Biochemist: The target is a Microcystis protein containing a HicB-like antitoxin domain, with this sequence: MEQQILEYFLSFKYPISIYPEEEGGYTALIPDLDGCITQGETLEEVMINIEEARELWIETVYFSGKKEITMPSKR

The starting nanobody, numbered sequentially along its chain, is: QVQLVESGGGLVQAGGSLRLSCAASGFTSRYYAMAWFRRAPGKEREFVAAILSRSSFAYYTDSVKGRFTISRDHAKNTVSLQMNSLRPEDTAVYYCARRDGRGVLVFEEDFDYWGQGTRVTVSA

The two are predicted to dock like this:
């Protein structure tokens, strides 16, 4: 039961903000997921990293139960 | 070997300012996150602010936005927390924390290294 509910949350698709950095590399974050942020050297790398961060954020919040898993912004 | 050392805590009146420093030594990773957490009397340790090694982005908990600024100095391997407009509820032991790697989450569980803490007391 809990595992299937977790898979439901893990399926959510969120808008991602990506910022090229002046010194090279990228920062990516998910504004709907408070504190979900990563860095990488290439655009391809940072996309992989932010997906991993999204999953970890959702899992951590899901198992802790201390805060609500924020729904993706619709517009 | 690896070490985080906080400094700059003390006693200050409400409305005042303090600057905390965290010196990191023995670390070799280019990708890391550094954060400040705090523990107020009788409460659990809570996230305050974080910064990534290769990012211009800094993240803050809502109660400190606009008052606290986290910054880093790569040459000195330090991270600082400038705390302005201090309030009695900011009274806590402040801890520096570090996670090696590219991602950061603002959860205590995701940080591997911790300093011993520096006490900040804000009097009314």

Structural biologist: Every structure and effect we discuss is predicted, and none comes from measurement.

Biochemist: What happens with L to M at position 52, R to K at 54 and S to G at 55, in the binder's CDR2 loop?

Structural biologist: The predicted effect is negative, so the starting design remains our template. Glycine cannot make the serine's side-chain hydrogen bonds to target E21 and T27, and binder S56 also loses E21. K54 gains a salt bridge to target E41 as binder R30 loses its own. The missing hydrogen bonds may be the cost, though no mutation is tested alone.

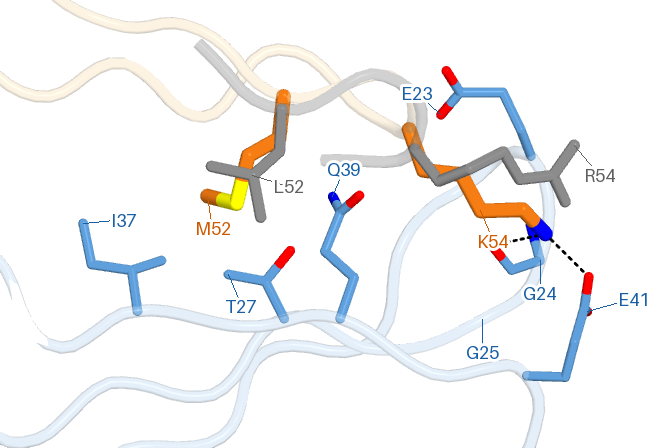
R to K at 54 and L to M at 52, with old side chains gray, new ones orange and target residues, including I37, Q39 and E41, blue. Throughout, dashed lines are the polar contacts of just the one model drawn; the discussion ignores those that don't recur across predictions.

Biochemist: And Y to K at position 31 in CDR1, with V to A at 106 in CDR3?

Structural biologist: That mutant is predicted to bind worse. In the template, Y31 lies against target Q39 and E41 and hydrogen-bonds to the latter, while V106 rests on target G35. The mutant cannot be placed reliably, so its contacts are unknown.

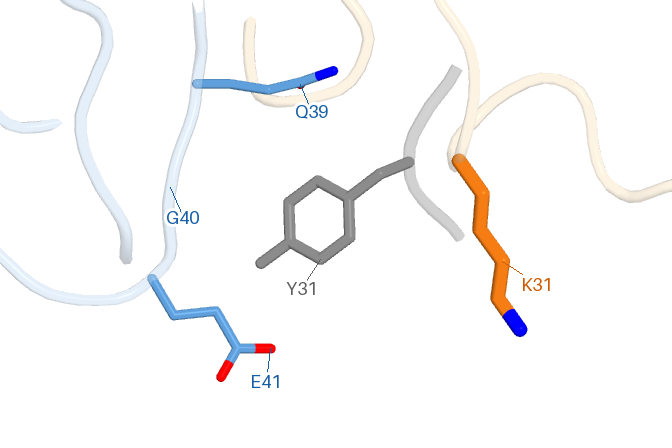
Y to K at 31, overlaid on the template's pose beside target Q39, G40 and E41.

Biochemist: What about G to A at position 103, V to I at 106 and D to T at 110?

Structural biologist: Together they are predicted to stabilize the complex, and this becomes the template. T110 packs against target L56, which the aspartate only grazed. I106 rests on target D34 instead of G35, binder F107 gains target K67, and A103 makes little contact. Removing a charge beside a leucine may help, but the credit cannot be divided.

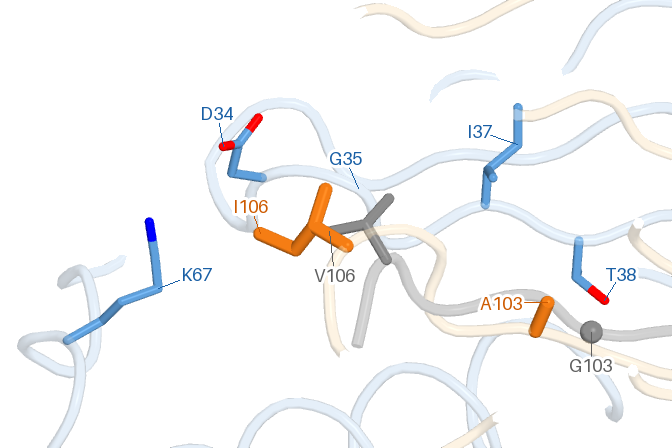
V to I at 106 and G to A at 103, near target D34, G35 and I37.

Biochemist: How about Y to F at position 31 and F to Y at 107?

Structural biologist: The pair is predicted to destabilize the complex. F31 keeps its packing but loses the hydrogen bond to target E41. Y107 gains one to target K67 but gives up contact with T60. Either the removed or the added hydroxyl could be responsible.

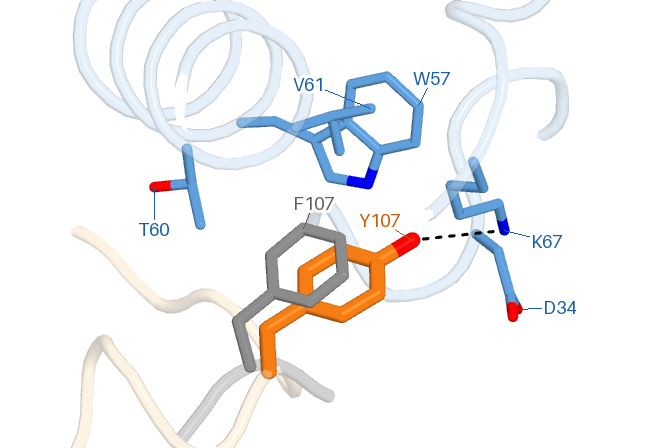
F to Y at 107, among target W57, T60, V61 and K67.

Biochemist: What does R to S at position 54 do alone?

Structural biologist: Its predicted effect is negative. The backbone hydrogen bond to target Q39 survives, but the salt bridge that arginine makes to target E41 in this template disappears. That suggests positive charge is useful beside this acidic residue.

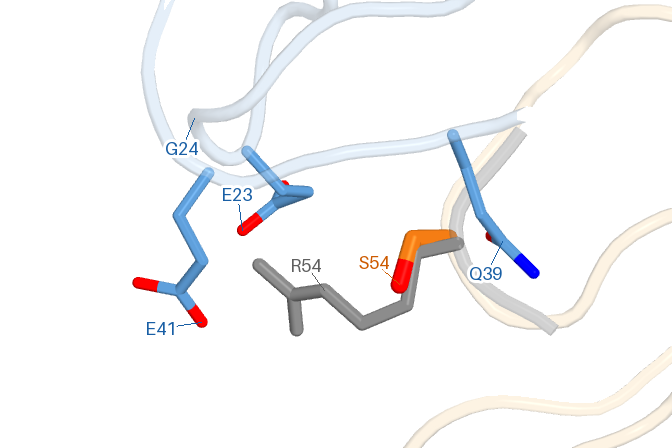
R to S at 54, near target Q39 and E41.

Biochemist: And L to R at position 105, F to L at 107 and T to V at 110?

Structural biologist: This mutant is predicted to bind far worse. F107 covered target W57, T60, V61 and K67, whereas leucine reaches only T60. Binder residue 105 shifts from target G35 and I37 to L56 and W57, losing a backbone hydrogen bond, and V110 has no lasting contact. Plausibly, this hydrophobic helix face is poorly served by less coverage and an added charge.

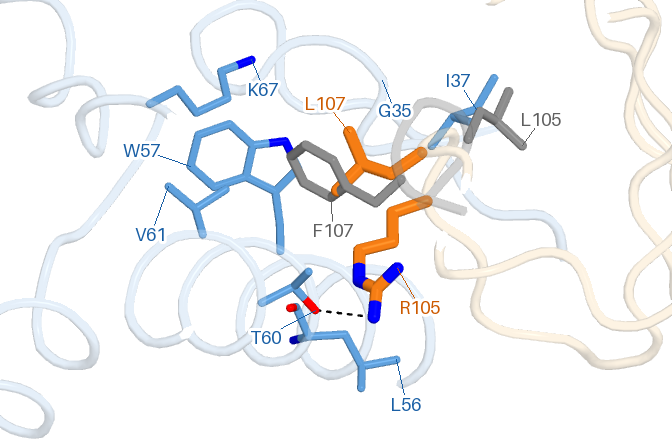
L to R at 105 and F to L at 107, with target L56, W57, T60 and V61.

Biochemist: What of R to S at position 30 with L to S at 52?

Structural biologist: They are predicted to destabilize the complex. The salt bridge from R30 to target E41 goes, and where L52 lay across target I37, T38 and Q39, serine just brushes Q39. Binder Y32 loses its backbone hydrogen bond there too. Serine seems too short for either job.

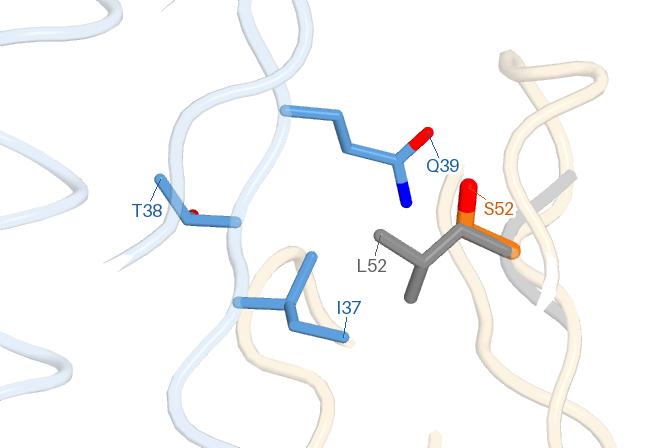
L to S at 52, beside target I37, T38 and Q39.

Biochemist: Suppose we take S to N at position 55, G to S at 101 and R to I at 102?

Structural biologist: The predicted effect is negative. N55 keeps a hydrogen bond to target E21 but none to T27. I102 contacts target T38, giving up arginine's salt bridge to E52, and S101 finds no consistent partner. Binder L52 also loses packing, so several losses may contribute.

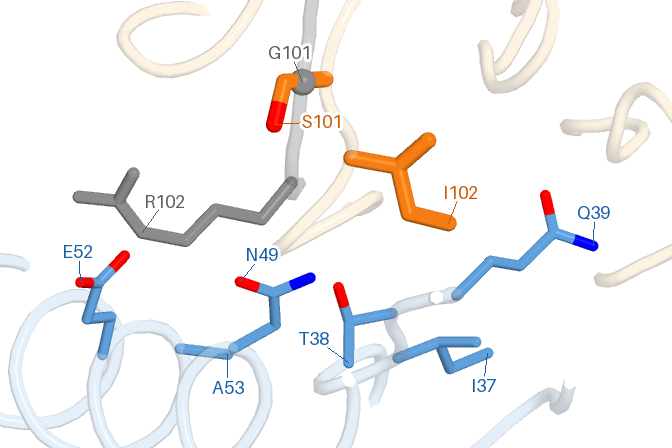
R to I at 102 and G to S at 101, near target T38, Q39 and E52.

Biochemist: And F to K at position 57, R to H at 102 and A to V at 103?

Structural biologist: That combination is predicted to bind worse. F57 spanned target Y19, T27, L29 and I37, and lysine retains only Y19. H102 trades the salt bridge to target E52 for hydrogen bonds to T38, Q39 and E45, while V103 meets target E52 and A53. Losing the aromatic packing may outweigh those gains.

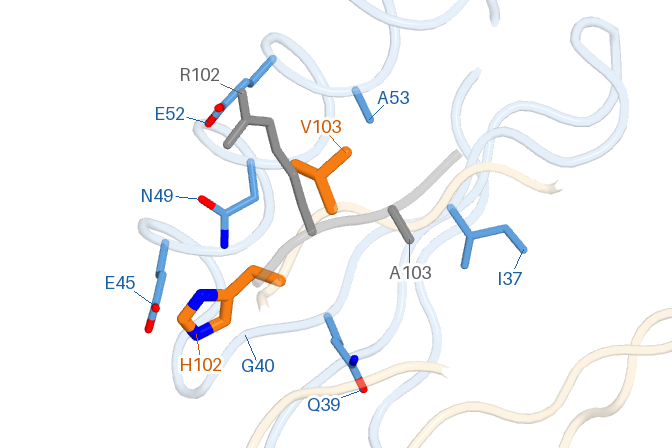
R to H at 102 and A to V at 103, with target Q39, E45, E52 and A53.

Biochemist: What about L to K at position 52 and Y to N at 59?

Structural biologist: The predicted effect is strongly negative. Y59 hydrogen-bonded to target D34 and leaned on G35, but the shorter asparagine hardly reaches that loop. K52 loses target T38 and brings a charged residue beside hydrophobic I37, which may be unfavorable. Binder S55 also loses its hydrogen bond to target E21.

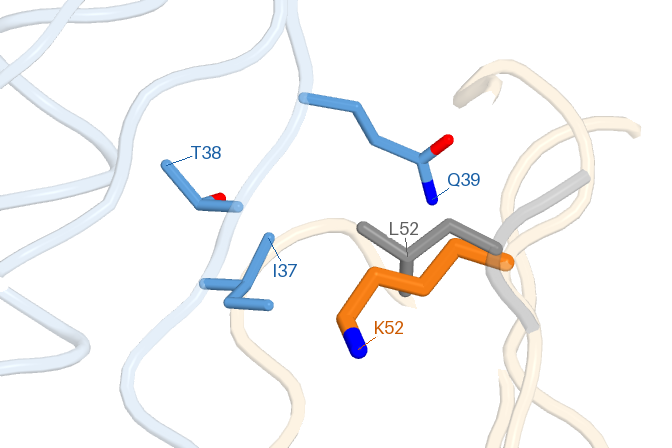
L to K at 52, beside target I37, T38 and Q39.

Biochemist: And Y to H at position 59, by itself?

Structural biologist: It is predicted to bind better and becomes the template. Histidine keeps the hydrogen bond to target D34 and the contact with G35, and adds packing against I37, which binder F57 relinquishes. The smaller ring probably fits better while still offering aspartate a polar partner.

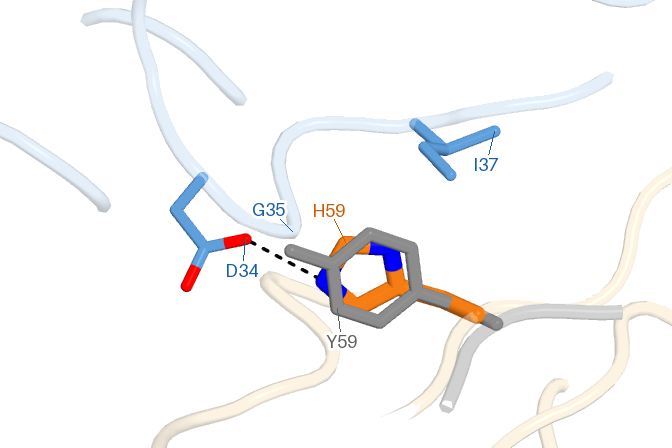
Y to H at 59, with target D34, G35 and I37.

Biochemist: What comes of R to Y at position 102 and V to L at 104?

Structural biologist: The predicted effect is positive, and both join the template. In place of arginine's salt bridge to target E52, Y102 packs against target Q39 and N49, hydrogen-bonds to E45 and makes backbone hydrogen bonds with T38 and Q39. V104 touched target L56 and W57, whereas L104 pairs backbone to backbone with I37. CDR3 appears better seated along the target strand, although binder T110 loses target L56.

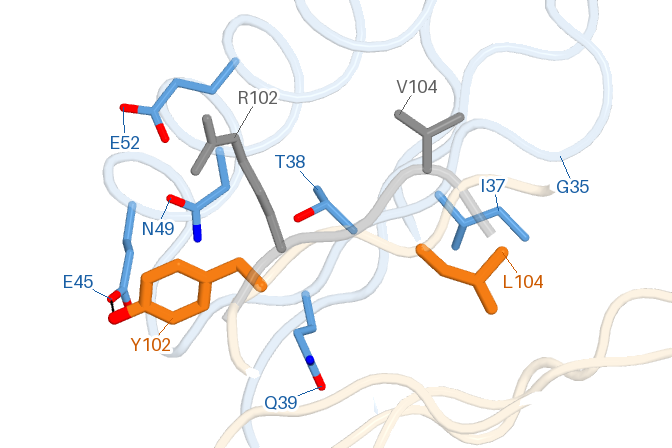
R to Y at 102 and V to L at 104, near target I37, Q39, E45 and N49.

Biochemist: Then F to L at position 57, Y to W at 102 and L to V at 104?

Structural biologist: These are predicted to destabilize the complex greatly. L57 keeps target Y19 but loses T27 and L29. W102 still packs but lacks the tyrosine's hydrogen bonds, and V104 leaves target I37 for the helix. I suspect both the reduced CDR2 packing and the lost strand pairing matter.

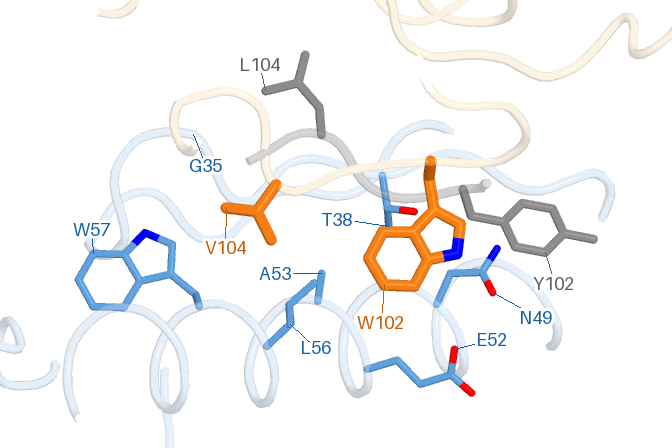
Y to W at 102 and L to V at 104, with target T38, N49, A53 and W57.

Biochemist: How about Y to Q at position 31, H to N at 59 and L to Y at 105?

Structural biologist: This mutant is predicted to bind much worse. Q31 and N59 only skim the surface, losing the hydrogen bonds to target E41 and D34. Y105 keeps target L56 but exchanges C36 and W57 for A53. Binder Y102 also loses hydrogen bonds to target Q39 and E45, perhaps because the added bulk shifts CDR3.

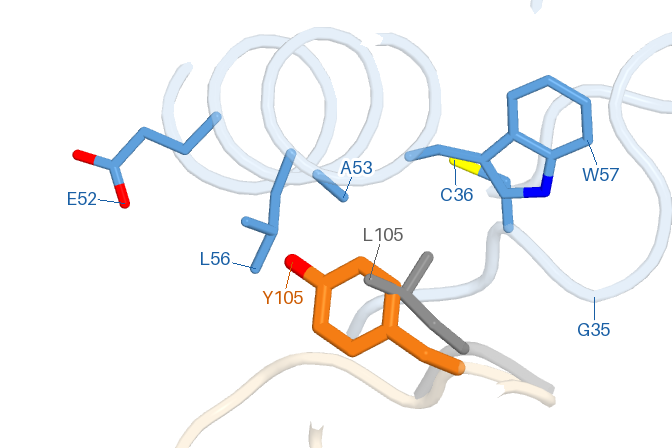
L to Y at 105, among target C36, A53, L56 and W57.

Biochemist: And S to G at position 53, S to A at 56 and T to A at 110?

Structural biologist: Their predicted effect is negative. G53 loses the hydrogen bond to target Q39, and A56 holds target E21 only through the backbone. T110 had little contact to lose, so the serine hydroxyls seem the likelier explanation.

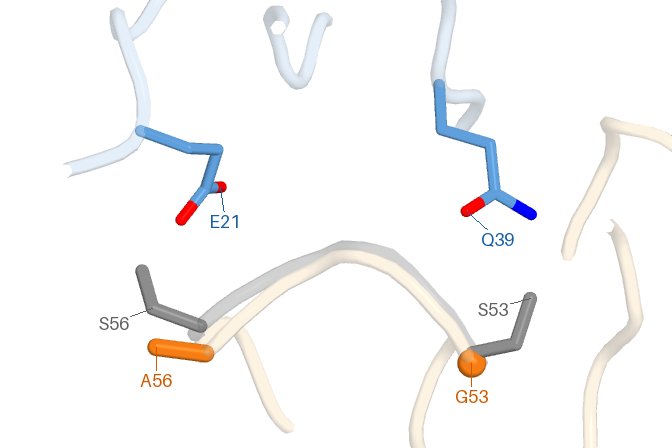
S to A at 56 and S to G at 53, beside target E21 and Q39.

Biochemist: What about Y to H at position 32, S to R at 56 and I to N at 106?

Structural biologist: They are predicted to destabilize the complex severely. R56 loses the serine's hydrogen bonds to target E21 despite its complementary charge, possibly because it is too long. N106 replaces packing against target D34 and G35 with a hydrogen bond to D34. Binder residue 32 makes scant contact either way.

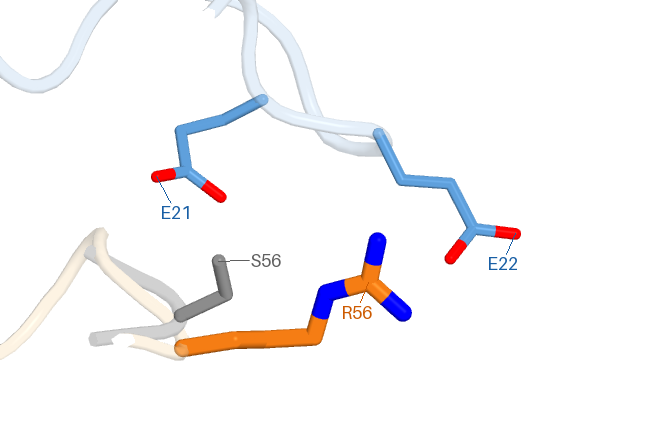
S to R at 56, near target E21 and E22.

Biochemist: Which design comes out best overall?

Structural biologist: The current template, which is predicted to bind far better than the start. It carries H59, Y102, A103, L104, I106 and T110, and its interface is modelled with confidence. Its sequence is: QVQLVESGGGLVQAGGSLRLSCAASGFTSRYYAMAWFRRAPGKEREFVAAILSRSSFAHYTDSVKGRFTISRDHAKNTVSLQMNSLRPEDTAVYYCARRDGYALLIFEETFDYWGQGTRVTVSA

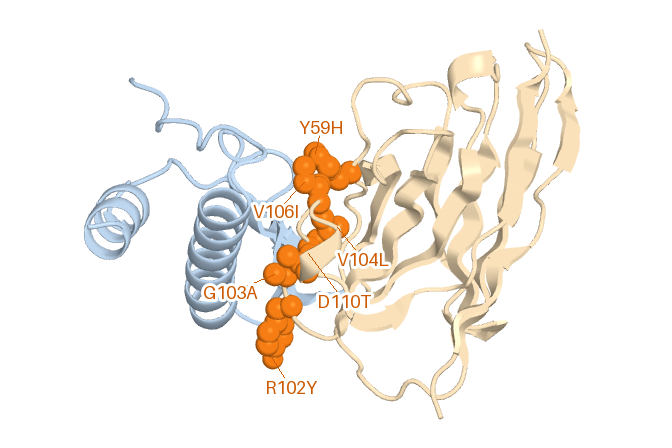
The final complex, with the target pale blue, the binder pale orange and side chains that differ from the start as orange spheres.

Biochemist: So what does this target want from a binder?

Structural biologist: The predictions favor a CDR3 whose backbone hydrogen-bonds along target I37 to Q39, with binder Y102 also reaching target E45 and leucine at 104. They favor hydrophobic side chains at binder 105 and 107 against the helix around target W57, and at binder 52 and 57 over the strands, with phenylalanine at both 57 and 107.

The acidic target residues appear to want well-fitted polar partners: binder H59 for D34, serines at binder 55 and 56 for E21, and binder R30, Y31 and R54 around E41. The predictions argue against putting charges on the hydrophobic patches, replacing the contacting rings with nonaromatic side chains, and removing or enlarging the CDR2 serines. Only binder positions 54 and 59 are changed alone, so the other preferences are inferred from combined mutations.